Client: My target is the preprotein translocase subunit SecB from Bacteroidales: MQEAAFKLDEYRFTKASLDFTLPSDAGLMLSFNPQGVFNQAQARYELTFDVMITCKETDALVVGVSCVASFSFENVHKLSDIPDYFYPNSIAILFPYIRAFVSTMSLQANIQPILLPTVNLIGLTDDLKNNTKVSD

My starting nanobody is: EVQLVESGGGLVKPGGSLRLSCAASGFSLRTYVNFWFRQAPGKEREFVSAIGIFGDTDYADSVKGRFTISRDNAKNSLYLQMNSLRAEDTAVYYCVTARWGIEGRREYWGQGTLVTVSS

Co-folded model of the target and the binder:
Amino acid sequence: MQEAAFKLDEYRFTKASLDFTLPSDAGLMLSFNPQGVFNQAQARYELTFDVMITCKETDALVVGVSCVASFSFENVHKLSDIPDYFYPNSIAILFPYIRAFVSTMSLQANIQPILLPTVNLIGLTDDLKNNTKVSD
Amino acid sequence: EVQLVESGGGLVKPGGSLRLSCAASGFSLRTYVNFWFRQAPGKEREFVSAIGIFGDTDYADSVKGRFTISRDNAKNSLYLQMNSLRAEDTAVYYCVTARWGIEGRREYWGQGTLVTVSS
Repeated sequence: MQEAAFKLDEYRFTKASLDFTLPSDAGLMLSFNPQGVFNQAQARYELTFDVMITCKETDALVVGVSCVASFSFENVHKLSDIPDYFYPNSIAILFPYIRAFVSTMSLQANIQPILLPTVNLIGLTDDLKNNTKVSD
Repeated sequence: EVQLVESGGGLVKPGGSLRLSCAASGFSLRTYVNFWFRQAPGKEREFVSAIGIFGDTDYADSVKGRFTISRDNAKNSLYLQMNSLRAEDTAVYYCVTARWGIEGRREYWGQGTLVTVSS
């Protein structure tokens, strides 16, 4: 029995928003918005993963980034063939790159670097599945 | 206190226009994905439109070209401009906002505003 396999083909950051006018001791909150498009004919998946850092007290956006990644599959022919482990693992693959991007931007802004914590992203699995659209 | 309050619904003839508004308080709309959903009598709620934190928009096929979603961050308000209205657009329209935090999904719904399209 062949099992489905996937790999990351490429990723890029396509959008960013920065506003570092906050006091350095402001509380920060981390938020996410994952979305996916599965191209059934090509067995390719495009993940758009938005990550936001907001001020806890005011809900003002401090950092917003949009990361777009392409994955390819083996032994996947339709959306229901995508193994459930793809959804959390695809996000987990991207998160270190997002962490590096945010820390680099804040460092270059000559402020205390913002380092995203290690987070449990398992709760995003159902949301990504539910936001996945099929294309041909 | 978090609140979403819709307004601007009413009775309109086919082909007419309405502009729905949704005022948010207690949080910033810009940091959430914002949606309009609708529910016609006897039917399930359906997606109408969305606007993301970067201003990118999405529309249900049934409303593309007729409806326009927008957000005014300074007024903390979401809008839906509805043109070329049809009888099948009759529904209660809901303002919805959502994001995932580390503690799970946060989702807020307004009370809805009724749009009736009839002769």

How does it sit?

Consultant: Every structure and effect here is a prediction, with no binding measurement behind it. Numbering runs sequentially along each chain, not by an antibody scheme.

In CDR1, Ser28 and Thr31 meet the target loop carrying Asp59, which also pairs with Arg99 of CDR3. CDR2 lays Ile53 and Phe54 on the target's strands, while its Asp56 and Asp58 pair with target Lys15 and Lys133. In CDR3, Trp100 spans target Phe32 and the helix bearing Asp127.

Client: What does binder Trp100→Tyr do?

Consultant: The tryptophan bonds backbone to backbone with target Phe32, rests against Phe32, Gly123, Leu124 and Asp127, and hydrogen-bonds to Asp127. Predicted affinity is about the same, so the start remains the working design. Tyrosine keeps the backbone bond and most of the packing, and new contacts with target Pro34 and Asn131 may offset what it loses.

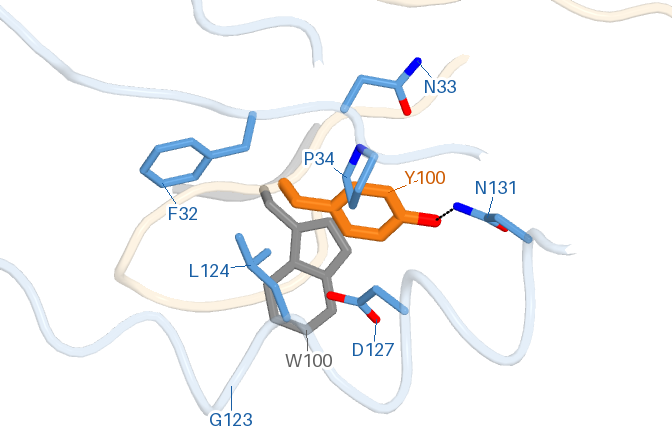
Trp100→Tyr near target Phe32, Asp127 and Asn131, with the old side chain gray, the new one orange and target residues blue. Only one of the repeated predictions is pictured each time, with dashes for its possible hydrogen bonds; the discussion ignores those that don't recur across predictions.

Client: And Ile102→Tyr?

Consultant: This CDR3 isoleucine lies against target Leu30. The mutant is predicted to bind worse and is set aside. It cannot be placed reliably on the target, so crowding by the larger ring is only a guess.

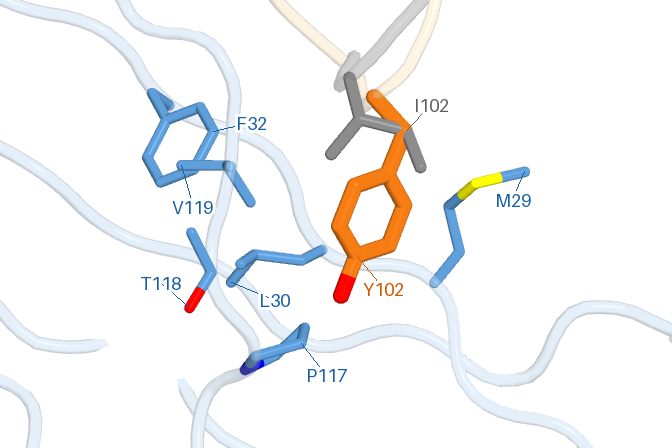
Ile102→Tyr near target Leu30, Phe32 and Val119.

Client: What about Phe54→Tyr/Arg105→Tyr?

Consultant: The phenylalanine nestles against target Lys15, Ala16 and Gly64 through Ser66, and the arginine forms a salt bridge with target Asp127. Predicted affinity decreases, and neither change is kept. The mutant's placement is uncertain. Burying a hydroxyl or losing a charge pair could each be responsible.

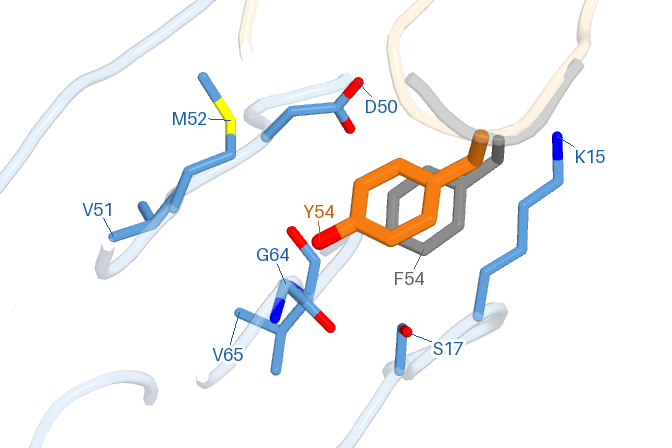
Phe54→Tyr, laid onto the earlier design's pose, near target Lys15, Gly64 and Val65.

Client: How does Ile53→Val fare?

Consultant: The isoleucine touches target Met52. Predicted affinity is essentially unchanged, so Ile53 stays. Valine still reaches that methionine, and binder Phe54 adds contact with target Asp50, suggesting that the extra methyl group matters little.

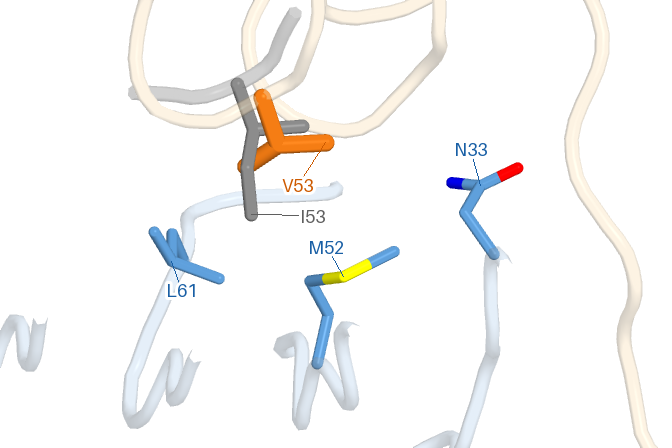
Ile53→Val near target Asn33, Met52 and Leu61.

Client: What happens with Ser28→Leu/Arg99→Tyr/Gly101→Thr?

Consultant: The serine's backbone hydrogen-bonds to target Asp59. The arginine pairs with that aspartate and leans on target Ser31, while the glycine only grazes target Leu30 and Ser31. Predicted affinity increases, and this becomes the working design.

Leucine keeps the backbone bond and adds packing against the aspartate. Tyrosine gives up the salt bridge but touches target Met29 and Ser31, and threonine makes little contact. Binder Tyr32 also engages target Met29 and Asp59. The added packing may explain the gain, but no single change can be credited.

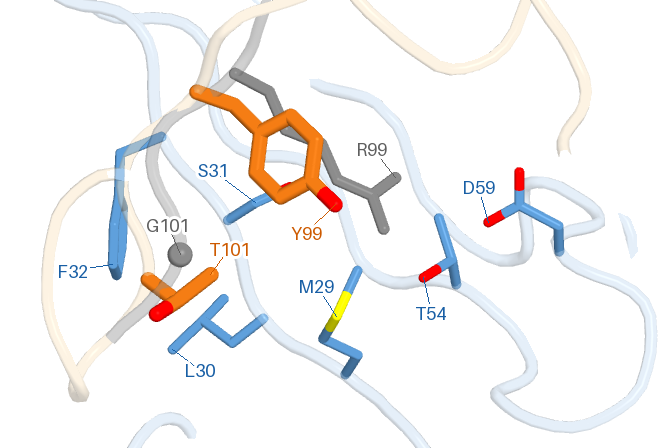
Arg99→Tyr/Gly101→Thr near target Met29, Ser31 and Asp59.

Client: From there, Asp56→Gln/Tyr99→Asn?

Consultant: In this design the aspartate only brushes target Lys15, and the tyrosine covers target Met29 and Ser31. Predicted affinity is lower, so both changes are dropped. Glutamine hydrogen-bonds to target Asp50, but asparagine retains only target Ser31, and binder Tyr32 loses its hold on target Met29 and Asp59. Those losses seem to outweigh new contacts from binder Thr101 and Ile102.

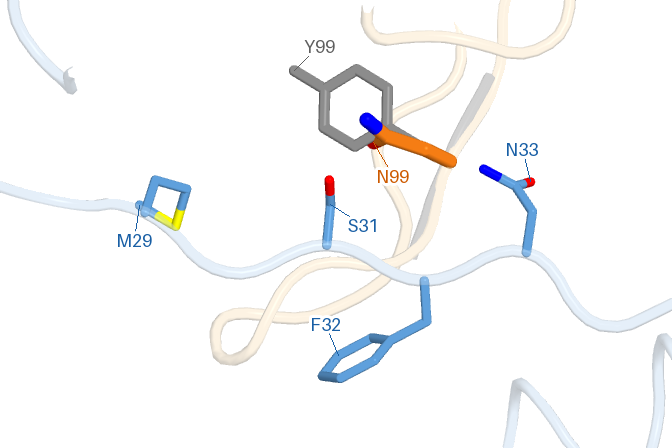
Tyr99→Asn near target Met29 and Ser31.

Client: What of Val33→Tyr/Trp100→Arg?

Consultant: The valine touches target Asn33, and the tryptophan still lies between target Phe32 and the helix. This mutant is predicted to bind better, and both changes carry forward.

Tyrosine extends to target Gln35 and Asp50, hydrogen-bonding to the latter. Arginine preserves the backbone bond to target Phe32, bonds to the backbone of Gly123 and forms a salt bridge with Asp127. Each plausibly gives an acidic group a suitable partner, though their shares cannot be separated.

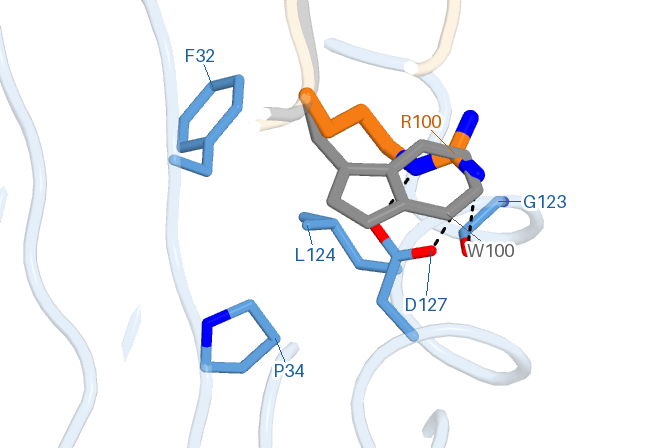
Trp100→Arg near target Phe32, Gly123 and Asp127.

Client: And Tyr99→Arg, restoring the starting residue?

Consultant: The tyrosine now rests only on target Ser31. Predicted affinity is higher, and Arg99 joins the working design. It regains the salt bridge with target Asp59 and touches Ser31 and Met52. Binder Ile102 gains a backbone bond to target Leu30, although binder Tyr32 loses contacts. Positive charge appears to suit this spot, so the earlier triple mutant may have gained despite its tyrosine.

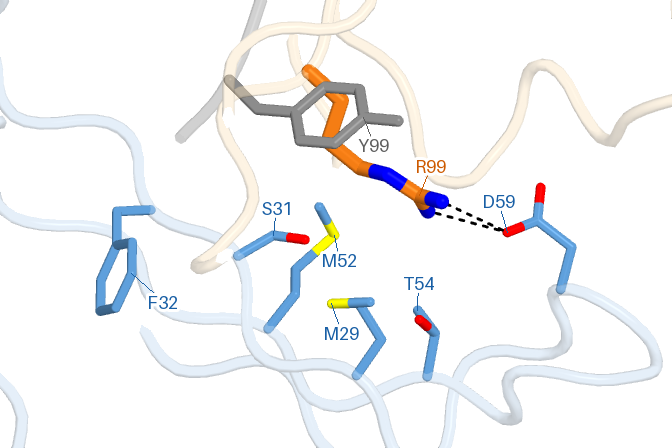
Tyr99→Arg near target Ser31, Met52 and Asp59.

Client: How about Arg100→Tyr/Arg106→Lys?

Consultant: Binder Arg100 holds target Phe32, Gly123, Leu124 and Asp127, whereas binder Arg106 hardly reaches target Met29. Predicted affinity decreases sharply, and the working design stands. Tyrosine keeps the backbone pairing but loses the salt bridge and the bond to target Gly123. Lysine finds no lasting contact, and binder Ile102 leaves target Leu30. The looser grip on the helix is the likelier cause, though it is not isolated.

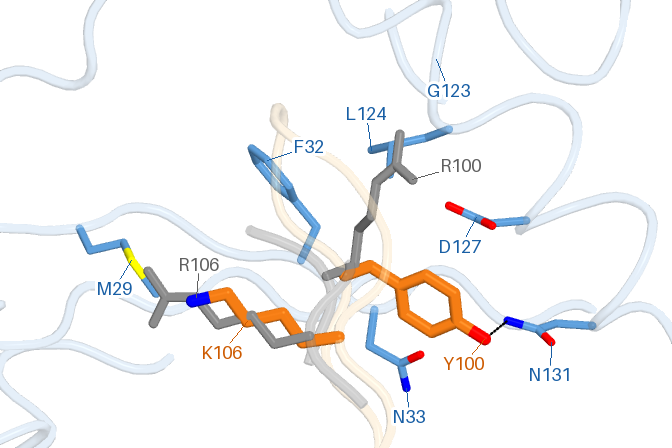
Arg100→Tyr/Arg106→Lys near target Met29, Gly123 and Asp127.

Client: What does Phe27→Asn/Leu28→Phe/Phe54→Leu do?

Consultant: Binder Phe27 skims target Asp59, binder Leu28 bonds to it and packs against it, and binder Phe54 covers the strands around target Ala16 and Gly64. The mutant is predicted to bind far worse and is discarded. Asparagine stays peripheral, and the new Phe28 has no steady contact. Leu54 gains a backbone bond to target Lys15 but loses Ala16. Binder Thr31 also loses its bond to target Asp59. A disturbed CDR1, the missing flat ring in CDR2, or both could account for this.

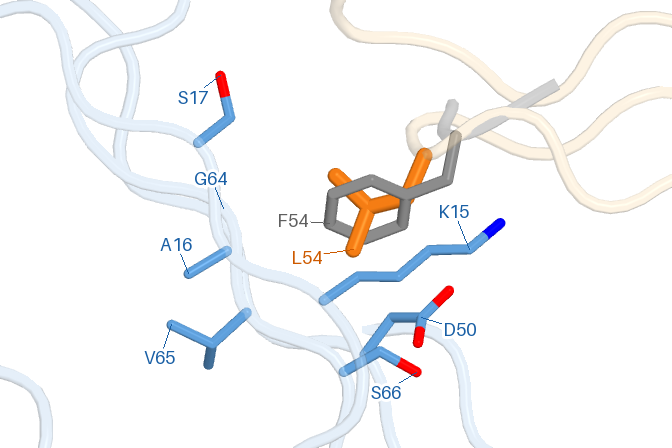
Phe54→Leu near target Lys15, Ala16 and Gly64.

Client: And Thr31→Gln/Tyr33→Arg?

Consultant: The threonine sits against target Thr54 and Leu61 and hydrogen-bonds to Asp59. The tyrosine touches target Asn33 and bonds to Asp50. Predicted affinity is much lower, so neither change is adopted. Glutamine shifts to target Ala60 and Leu61, arginine bonds to target Gln35, and binder Leu28 lets go of target Asp59. Losing the hydrogen bonds to both aspartates is a likely reason.

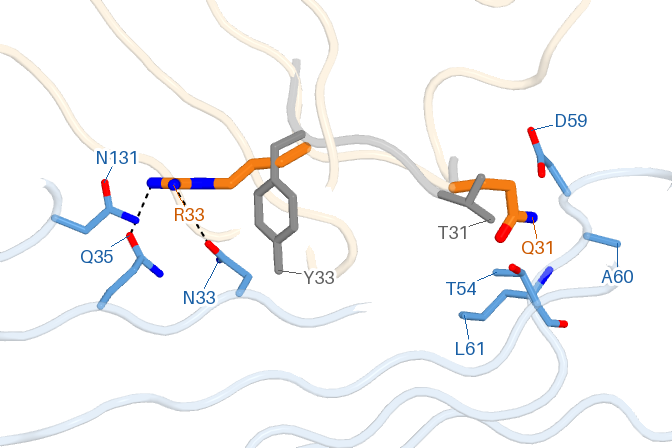
Thr31→Gln/Tyr33→Arg near target Asn33, Gln35, Asp59 and Leu61.

Client: What about Tyr32→Arg?

Consultant: In the working design this tyrosine makes only glancing contact with target Asp59. Predicted affinity increases, and the change is kept. Arginine forms a salt bridge with that aspartate, which probably welcomes another positive neighbor alongside binder Arg99. Meanwhile, Arg99 trades target Met52 for a hydrogen bond to Thr54, and binder Ile102 moves from target Leu30 to Phe32.

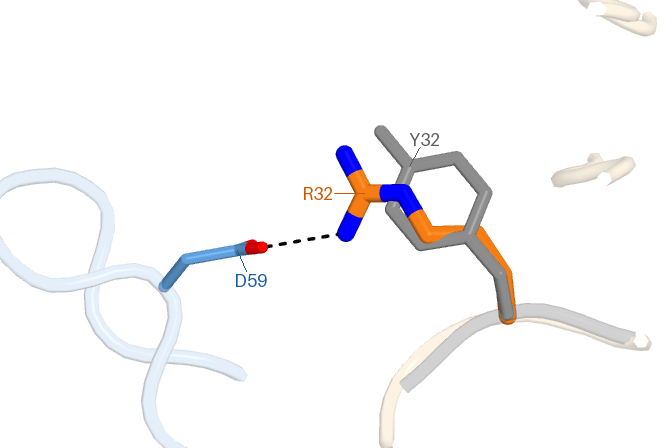
Tyr32→Arg beside target Asp59.

Client: How does Thr31→Gln fare alone?

Consultant: The threonine still touches target Thr54 and Leu61 and bonds to Asp59. Predicted affinity decreases steeply, so Thr31 stays. Glutamine touches more of the loop, but it bonds to the aspartate's backbone instead, and binder Arg99 loses its bond to target Thr54. A short hydroxyl side chain apparently fits this polar network in a way that a long amide cannot.

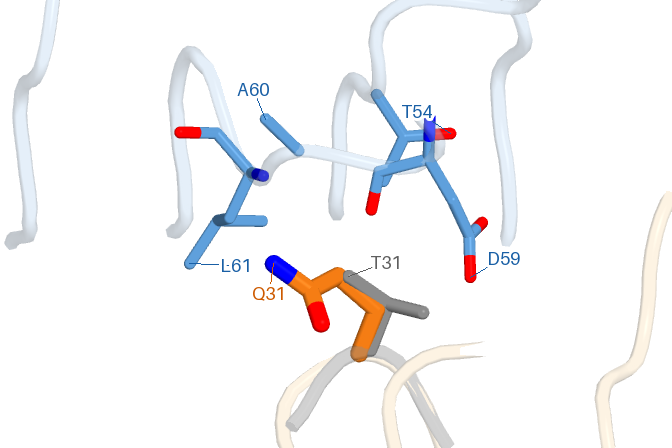
Thr31→Gln near target Thr54, Asp59, Ala60 and Leu61.

Client: And Asp58→Glu?

Consultant: The aspartate forms a salt bridge with target Lys133. Predicted affinity stays about level, and the working design keeps Asp58. Glutamate makes the same pairing, with the flexible lysine presumably accommodating its extra length.

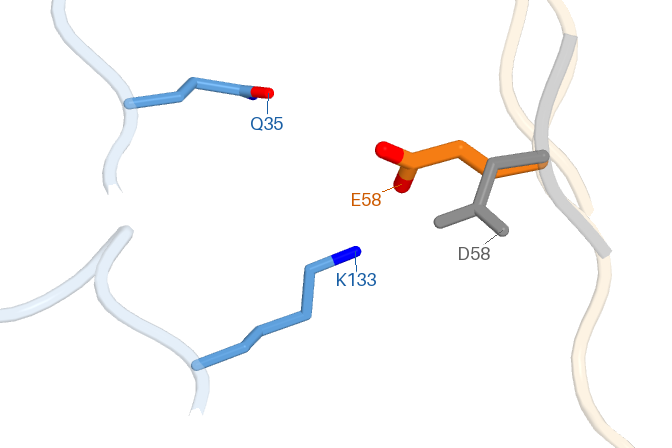
Asp58→Glu near target Gln35 and Lys133.

Client: What happens with Arg32→Tyr/Arg100→Tyr?

Consultant: These arginines pair with target Asp59 and Asp127, respectively. The mutant is predicted to bind much worse and is not retained. Tyr32 scarcely meets its aspartate, while Tyr100 keeps packing and backbone pairing but loses the bond to target Gly123. Binder Arg30, Arg99 and Thr101 shed contacts too. The likely lesson is that neutral rings cannot replace these salt bridges.

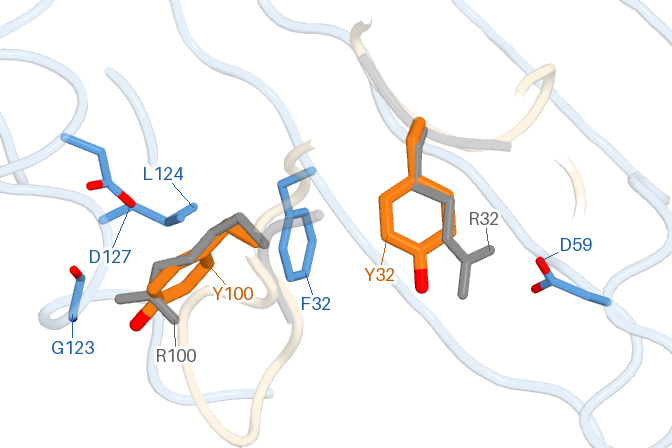
Arg32→Tyr/Arg100→Tyr near target Phe32, Asp59 and Asp127.

Client: Which design comes out best overall?

Consultant: The one carrying Ser28→Leu/Tyr32→Arg/Val33→Tyr/Trp100→Arg/Gly101→Thr. It is predicted to bind far better than the start, and its interface is modelled with confidence. Its sequence is: EVQLVESGGGLVKPGGSLRLSCAASGFLLRTRYNFWFRQAPGKEREFVSAIGIFGDTDYADSVKGRFTISRDNAKNSLYLQMNSLRAEDTAVYYCVTARRTIEGRREYWGQGTLVTVSS

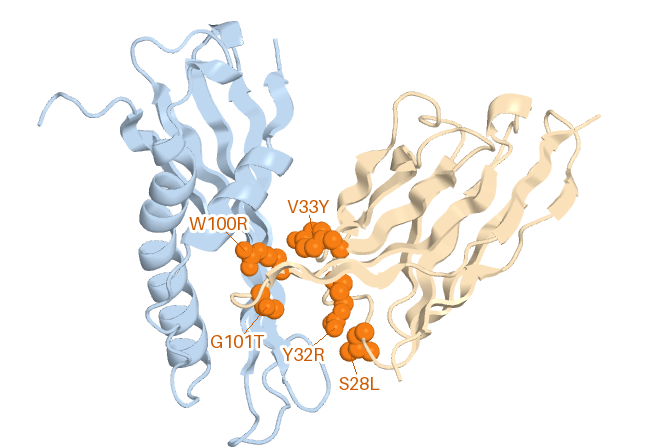
The whole final complex, with the target pale blue, the binder pale orange and side chains that differ from the start as orange spheres.

Client: So what does this target want from a binder?

Consultant: The predictions favor well-placed partners for its aspartates. Around target Asp59, that means arginines at binder positions 32 and 99 and a compact threonine at 31, each supported by a single change. They also favor binder Arg100 facing target Asp127, binder Tyr33 bonding to target Asp50, and binder Leu28 and Thr101 adding packing, though these are only assessed in combination.

On the target's strands, the favored design keeps phenylalanine at binder position 54 and isoleucine at 102. Position 53 accepts isoleucine or valine, and 58 takes either acidic residue. The predictions argue against glutamine at 31, tyrosine at 102, and swapping the arginines that face aspartates for tyrosines. Extra contact does not ensure higher predicted affinity when it disturbs the polar network around target Asp59.